Q: The target is a phage tail protein, with this sequence: MQDIIFNWIRGDDEAETLVFTEENGEPLDFTGSRFDCDIVPFGSTSEKIHLSTDNQGILISGNEVSLIIAHEQTENVTWKEARFDLQQTTPDGKIKTWCNGKVRLQHDITRRV

The starting binder is a nanobody, numbered sequentially along its chain: EVQVVESGGGLVQPGGSLRLSCAASGFPSGSNIATLAWYRQAPGNQHERVAIIIVLDYTLYPDSVKGRFTISRDNAKNTGYLQMNSLKSEDTAVYYCARGGPLGGGIILEYYWGQGTQVTVSS

Predicted complex (target, then binder):
Amino acid sequence: MQDIIFNWIRGDDEAETLVFTEENGEPLDFTGSRFDCDIVPFGSTSEKIHLSTDNQGILISGNEVSLIIAHEQTENVTWKEARFDLQQTTPDGKIKTWCNGKVRLQHDITRRV
Amino acid sequence: EVQVVESGGGLVQPGGSLRLSCAASGFPSGSNIATLAWYRQAPGNQHERVAIIIVLDYTLYPDSVKGRFTISRDNAKNTGYLQMNSLKSEDTAVYYCARGGPLGGGIILEYYWGQGTQVTVSS
């Protein structure tokens, strides 16, 4: 499992796409699965961000999984680093963690009023 | 070898339009464009992402271009596009296509970049 680093700007709309294949290069198919991703700041859980297929923070197409961060979710946070993992729940209820990593959040200079 | 080539730049008057193309070759057979982004860089500035398209054709634009720029892709032609309307002098920059490519066993989508195409908006 690779350690992933996302470099985001606080208050920007951000998107990341992850692509999963089997070891032989065959694409996986995540149709019907639920995905969840908690982004938890180092030192605080009160500013946690939860992305999921249910809240449209995660989109799935075949073996491709995109994370979508709306600007509102980061525009007022104080943290600069967070950790995350990405978890699948299959249609039959089995659970698998596919990856983990960190978010490094650059604080924006321009603020929206 | 993998190649990404931008085209369609040029000189245009304020209020004009340009359509940039991002043609890719050398990717494995059956590869789709998982993610495509357009960046621009003016002299003295950092790269700015002006459009991204991801799974299910979900798109994001910064406020500076929202409503004026439209990203799209044609997987059958392995080509991406940026339609730029209502161009302003502030849009003058070199525009780069970043095309997501096949993964060499990793999870993170690797981007392949072109050499850039100059867009100049001037009277």

A: Every structure and every effect on binding described here comes from computation, not experiment.

Q: I need a binder at least as good as the starting design. Does N32R+I54V clear that bar?

A: Yes, it is predicted to surpass it. In CDR1, N32 has no steady contact, whereas R32 forms a salt bridge with target E64. In CDR2, the smaller V54 keeps target A15 and S66 but lets go of I68. Binder V55 and G106 also gain backbone hydrogen bonds to target S66 and T21, respectively. Either replacement could be responsible, and both enter the reference, the best design so far, on which each step builds.

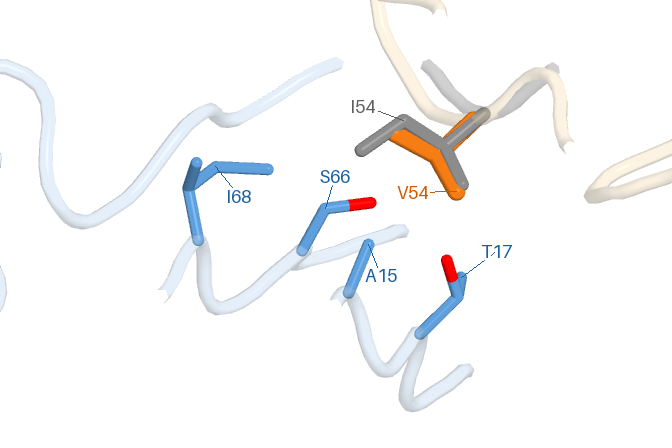
I54V is shown with target A15, T17, S66 and I68, with the old side chain gray, the new one orange and target residues blue. In every panel, a dashed line is a polar contact in that particular model; the discussion ignores those that don't recur across predictions.

Q: What would you expect L60F+G106R to do to the strength of binding?

A: Probably weaken it greatly. In the reference, L60 lies against target D13, E14 and A15, and the G106 backbone hydrogen-bonds to target T21. The variant cannot be placed reliably on the target, so crowding by the larger side chains is only a guess.

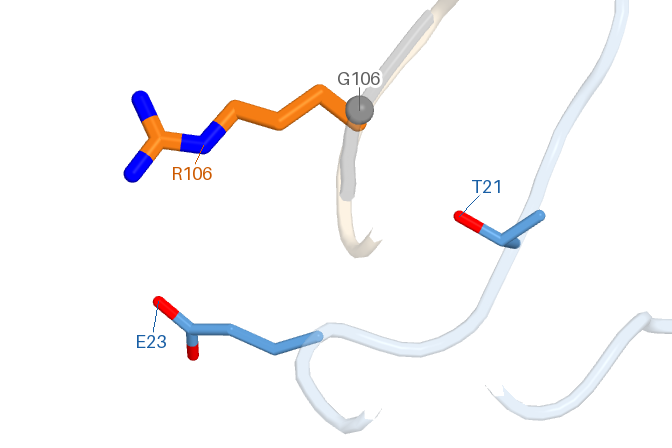
G106R is shown with target T21 and E23.

Q: Does R32Y+A34R leave the target bound more firmly than the reference does?

A: No, less firmly, by prediction. The salt bridge to target E64 passes from binder position 32 to R34, leaving Y32 without a steady partner. Binder V55 and G106 each lose a backbone hydrogen bond, which suggests that reaching E64 this way disturbs the fit elsewhere.

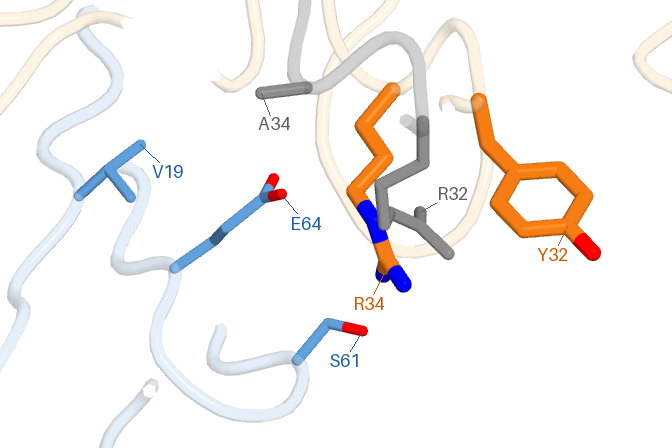
A34R and R32Y are shown with target V19, S61 and E64.

Q: How would binding shift if the binder took on I52F+G106A+I107L?

A: It would likely weaken. F52 rests more fully on target A15, and L107 trades target C99 for I4, L18 and a backbone hydrogen bond with V19. However, A106 loses the glycine's hydrogen bonds to target T21. The added packing does not seem to pay off, though no single replacement can be blamed.

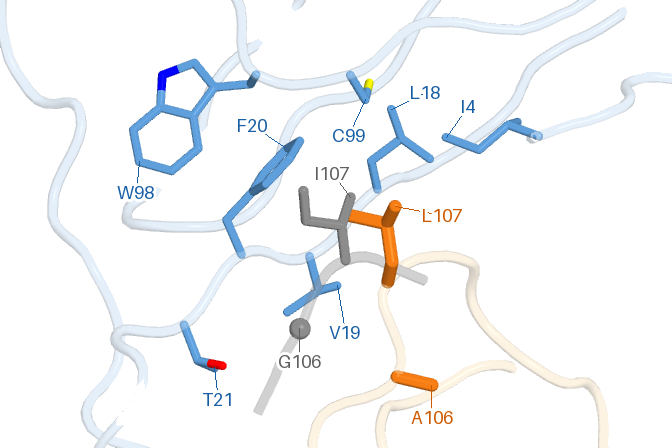
I107L and G106A are shown with target I4, L18, V19, F20, T21 and C99.

Q: Does R32I+L103Y push affinity up or down?

A: Down, in the prediction. Y103 packs against target V19, which leucine only grazes, but I32 gives up the salt bridge and puts a nonpolar group beside target E64. That mismatch may outweigh the gain, although this step does not separate the two.

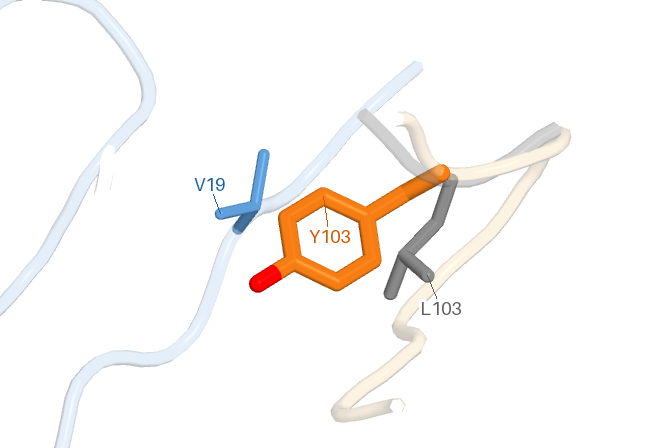
L103Y is shown with target V19.

Q: Is R32Y+L60I at least as good as the reference?

A: Yes, it is predicted to roughly match it, so the reference stays. Y32 exchanges the salt bridge for a hydrogen bond and packing with target E64. I60 covers target D13, E14 and A15 as leucine does. Both positions keep their partners, which may explain the tie.

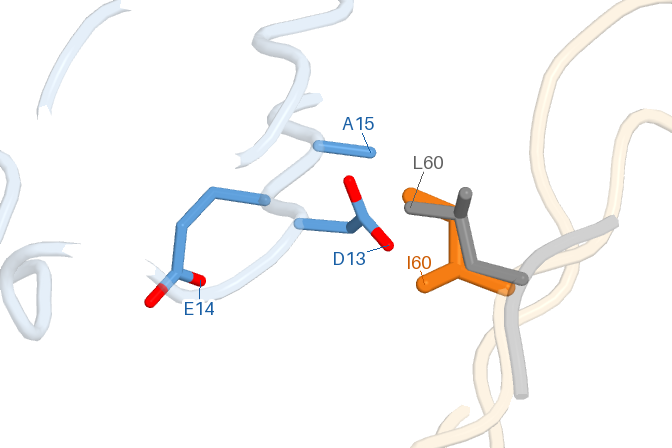
L60I is shown with target D13, E14 and A15.

Q: What should G104P+I107P+I108L do to binding, if anything?

A: Probably strengthen it, and all three CDR3 replacements join the reference. P107 keeps target F20, drops C99, and gains L18 and a backbone hydrogen bond with V19. L108 brushes target I4, F6 and L18, while P104 has no steady contact. Proline restricts the backbone, so the loop may be better prepared for binding. Binder G106 loses its hydrogen bonds to target T21, so those appear dispensable.

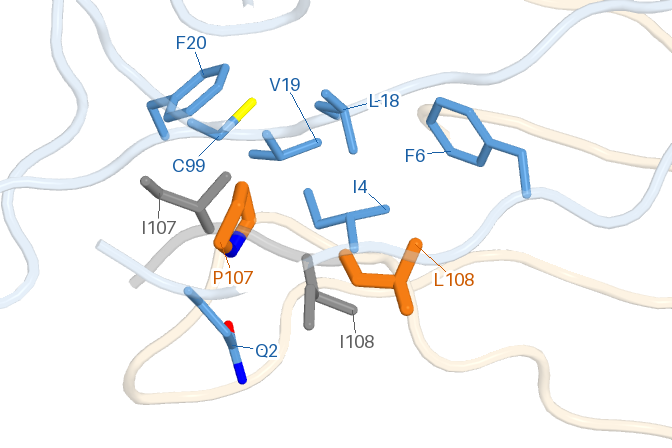
I107P and I108L are shown with target I4, F6, L18, V19, F20 and C99.

Q: Is the target held more firmly with Y58W+L108N?

A: No, it is expected to be held far less firmly. In the reference, Y58 lies on target L59 and I68, and L108 sits near target I4, F6 and L18. Tryptophan may be too bulky for the first hydrophobic patch, or asparagine too polar for the second, but there is no trustworthy bound structure to tell.

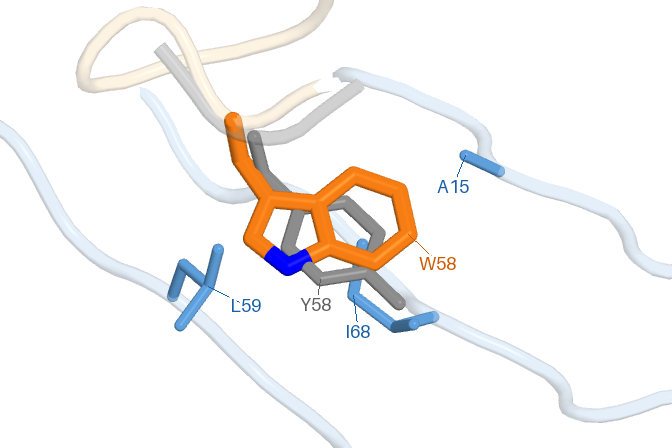
Y58W is shown with target A15, L59 and I68.

Q: How would binding shift with V55I+L56I?

A: It would probably not shift, and neither replacement is kept. I55 adds target I60 and V65 to the valine's packing but lacks its backbone hydrogen bond to target S66. I56 meets target L59 just as leucine does, and binder A34 loses touch with target E64. Gains and losses seem to cancel.

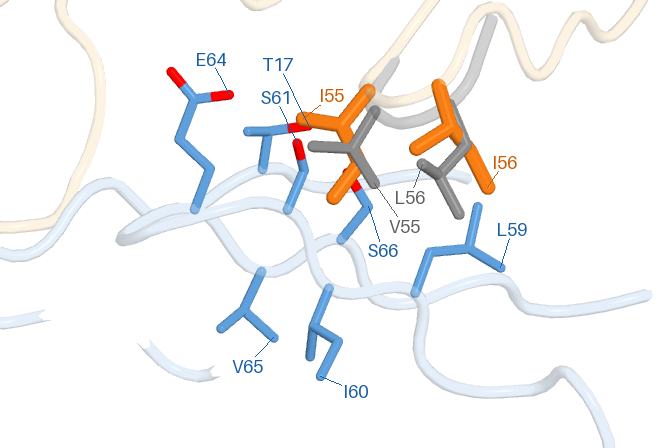
V55I and L56I are shown with target L59, I60, S61, E64, V65 and S66.

Q: Which way does L56Y push affinity?

A: Far down, as modelled. Leucine touches only target L59, while tyrosine also reaches target I60 and S61 and hydrogen-bonds to the I60 backbone. Yet binder V55 loses its backbone bond to target S66. The previous step tolerates losing that bond, so it is an incomplete explanation, and the large ring may also unsettle the seating of CDR2.

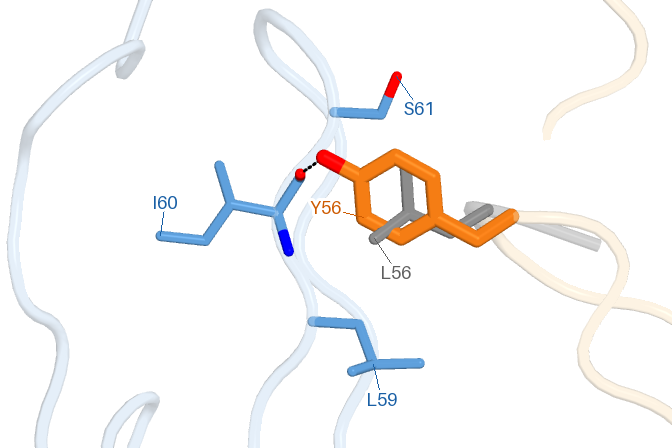
L56Y is shown with target L59, I60 and S61.

Q: Does S29A meet the bar set by the reference?

A: Yes, it is predicted to exceed it, and A29 is carried forward. Neither serine nor alanine at this CDR1 position has a lasting contact with the target, so the contacts do not explain the gain.

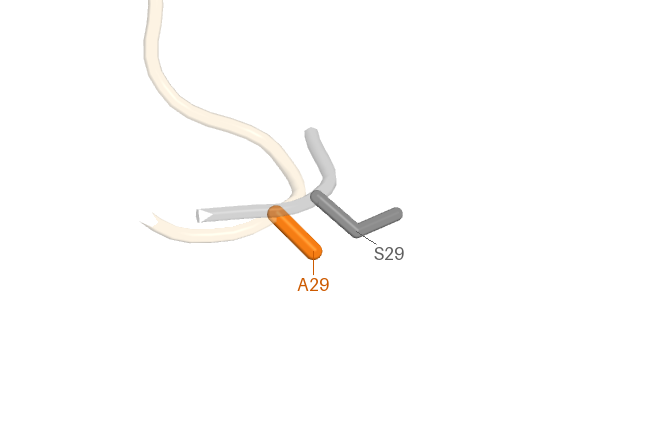
S29A is shown, with no target residue close enough to be drawn.

Q: What effect on binding would you expect from R32K+G105D+L109N?

A: Probably a large weakening. K32 does not keep the salt bridge with target E64, N109 loses the leucine's packing against target T17 and V19, and D105 merely skims target N55 and Q73. The whole binder sits differently, so these losses could be either causes or consequences of the move.

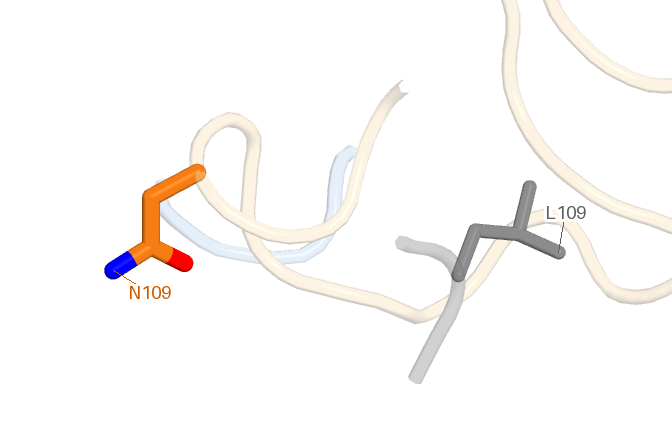
L109N is shown with the old binder laid onto the new pose and no target residue close enough to be drawn.

Q: Does Y58E leave the target more firmly bound?

A: No, less firmly, according to the prediction. Tyrosine spans target L59 and I68, whereas glutamate reaches only L59. A charged side chain is probably a poor substitute for an aromatic ring on this nonpolar surface.

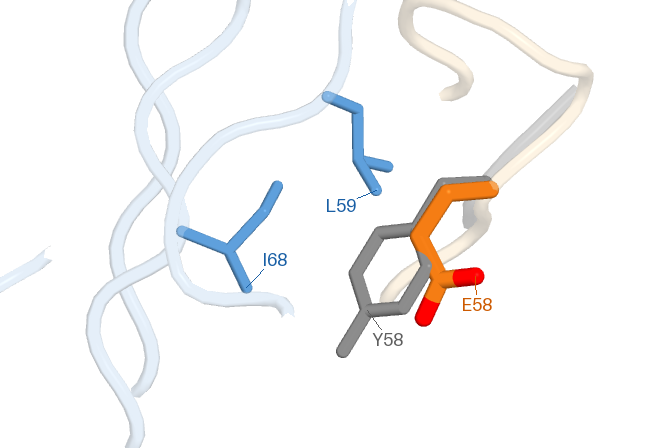
Y58E is shown with target L59 and I68.

Q: How would binding change if the binder took on S31T+A34I+V54T?

A: It would likely weaken. T31, like serine, has no steady contact, and I34 adds packing with target V19. T54 exchanges the valine's packing against target A15 and S66 for hydrogen bonds to T17 and S66, while binder V55 loses its backbone bond. The new hydrogen bonds may not repay the cost of taking a hydroxyl out of water, though the other replacements could matter too.

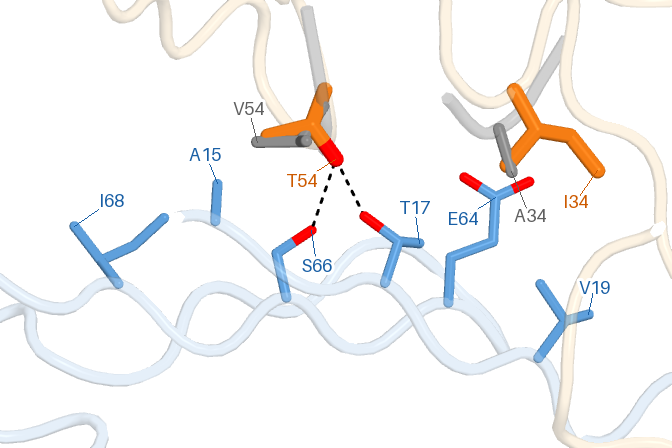
V54T and A34I are shown with target A15, T17, V19, E64 and S66.

Q: Does L60I+L103R send affinity up or down?

A: Up, as computed, and both replacements enter the reference. I60 lies against target D13 and E14 just as leucine does. L103 only grazes target T21, and R103 has no steady partner. The contacts offer no clear reason for the gain, and neither replacement can take the credit alone.

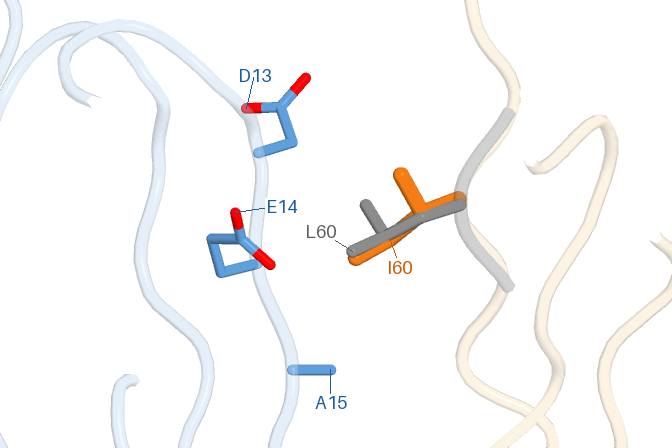
L60I is shown with target D13, E14 and A15.

Q: I need to at least match the reference. Does R32Y+V54I+P107I manage that?

A: No, it is predicted to fall far short. Y32 hardly reaches target E64, so the salt bridge is gone. I54 regains target I68, and I107 trades target L18 for I4 and C99. Despite some new contacts nearby, binder V55 loses its packing with target I60 and S66 and its backbone bond, which suggests a poorer CDR2 fit.

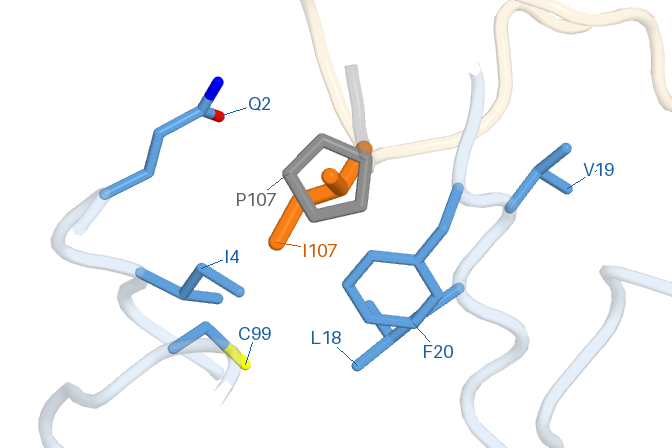
P107I is shown with target I4, L18, V19, F20 and C99.

Q: What would R32H do to the strength of binding?

A: Probably nothing, so the reference keeps R32. Histidine only brushes target E64, where arginine forms a salt bridge. Because this replacement comes alone, it suggests that the bridge is not essential here, and that losing it need not explain the earlier setbacks.

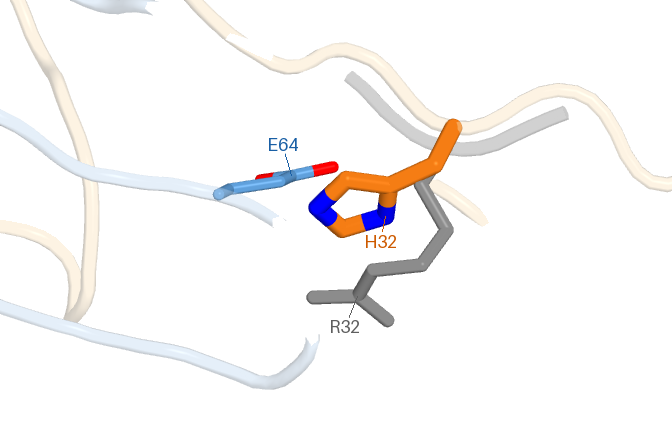
R32H is shown with target E64.

Q: Which design comes out best overall?

A: The one carrying S29A+N32R+I54V+L60I+L103R+G104P+I107P+I108L. It is predicted to bind far better than the start, with a confidently modelled interface. Its sequence is: EVQVVESGGGLVQPGGSLRLSCAASGFPAGSRIATLAWYRQAPGNQHERVAIIVVLDYTIYPDSVKGRFTISRDNAKNTGYLQMNSLKSEDTAVYYCARGGPRPGGPLLEYYWGQGTQVTVSS

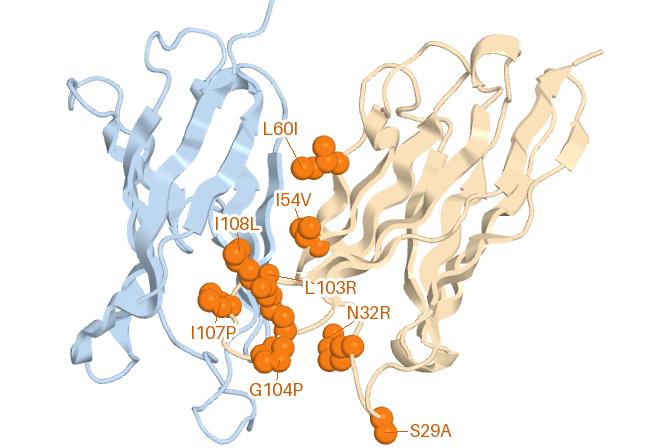
The whole final complex is shown with the target pale blue, the binder pale orange and the side chains that differ from the start as orange spheres.

Q: What does this target want from a binder?

A: The predictions favor compact nonpolar side chains on the target's strands, backed by main-chain hydrogen bonds. In CDR2, V54 covers target A15 and S66, V55 lies across target L59 to S61 and E64 to S66, and L56 meets target L59. Position 58 suits tyrosine, which spans target L59 and I68. In CDR3, P107 packs against target L18 and F20 and pairs with the V19 backbone, while L108 covers target I4 and L109 covers target T17 and V19.

Around that core, binder I60 rests on target D13 and E14, and framework R49 hydrogen-bonds to the target's D13 backbone. Binder R32 pairs with target E64, though histidine does about as well. Alanine is favored over serine at binder position 29 without any steady contact.

The clearest things to avoid in the binder are tyrosine at 56 and glutamate at 58. Combinations that put polar residues at 54, 108 or 109, or replace G106, are also disfavored, though the blame there is shared. Extra contacts alone do not ensure stronger predicted binding, especially when they come at the expense of the fit around binder V55.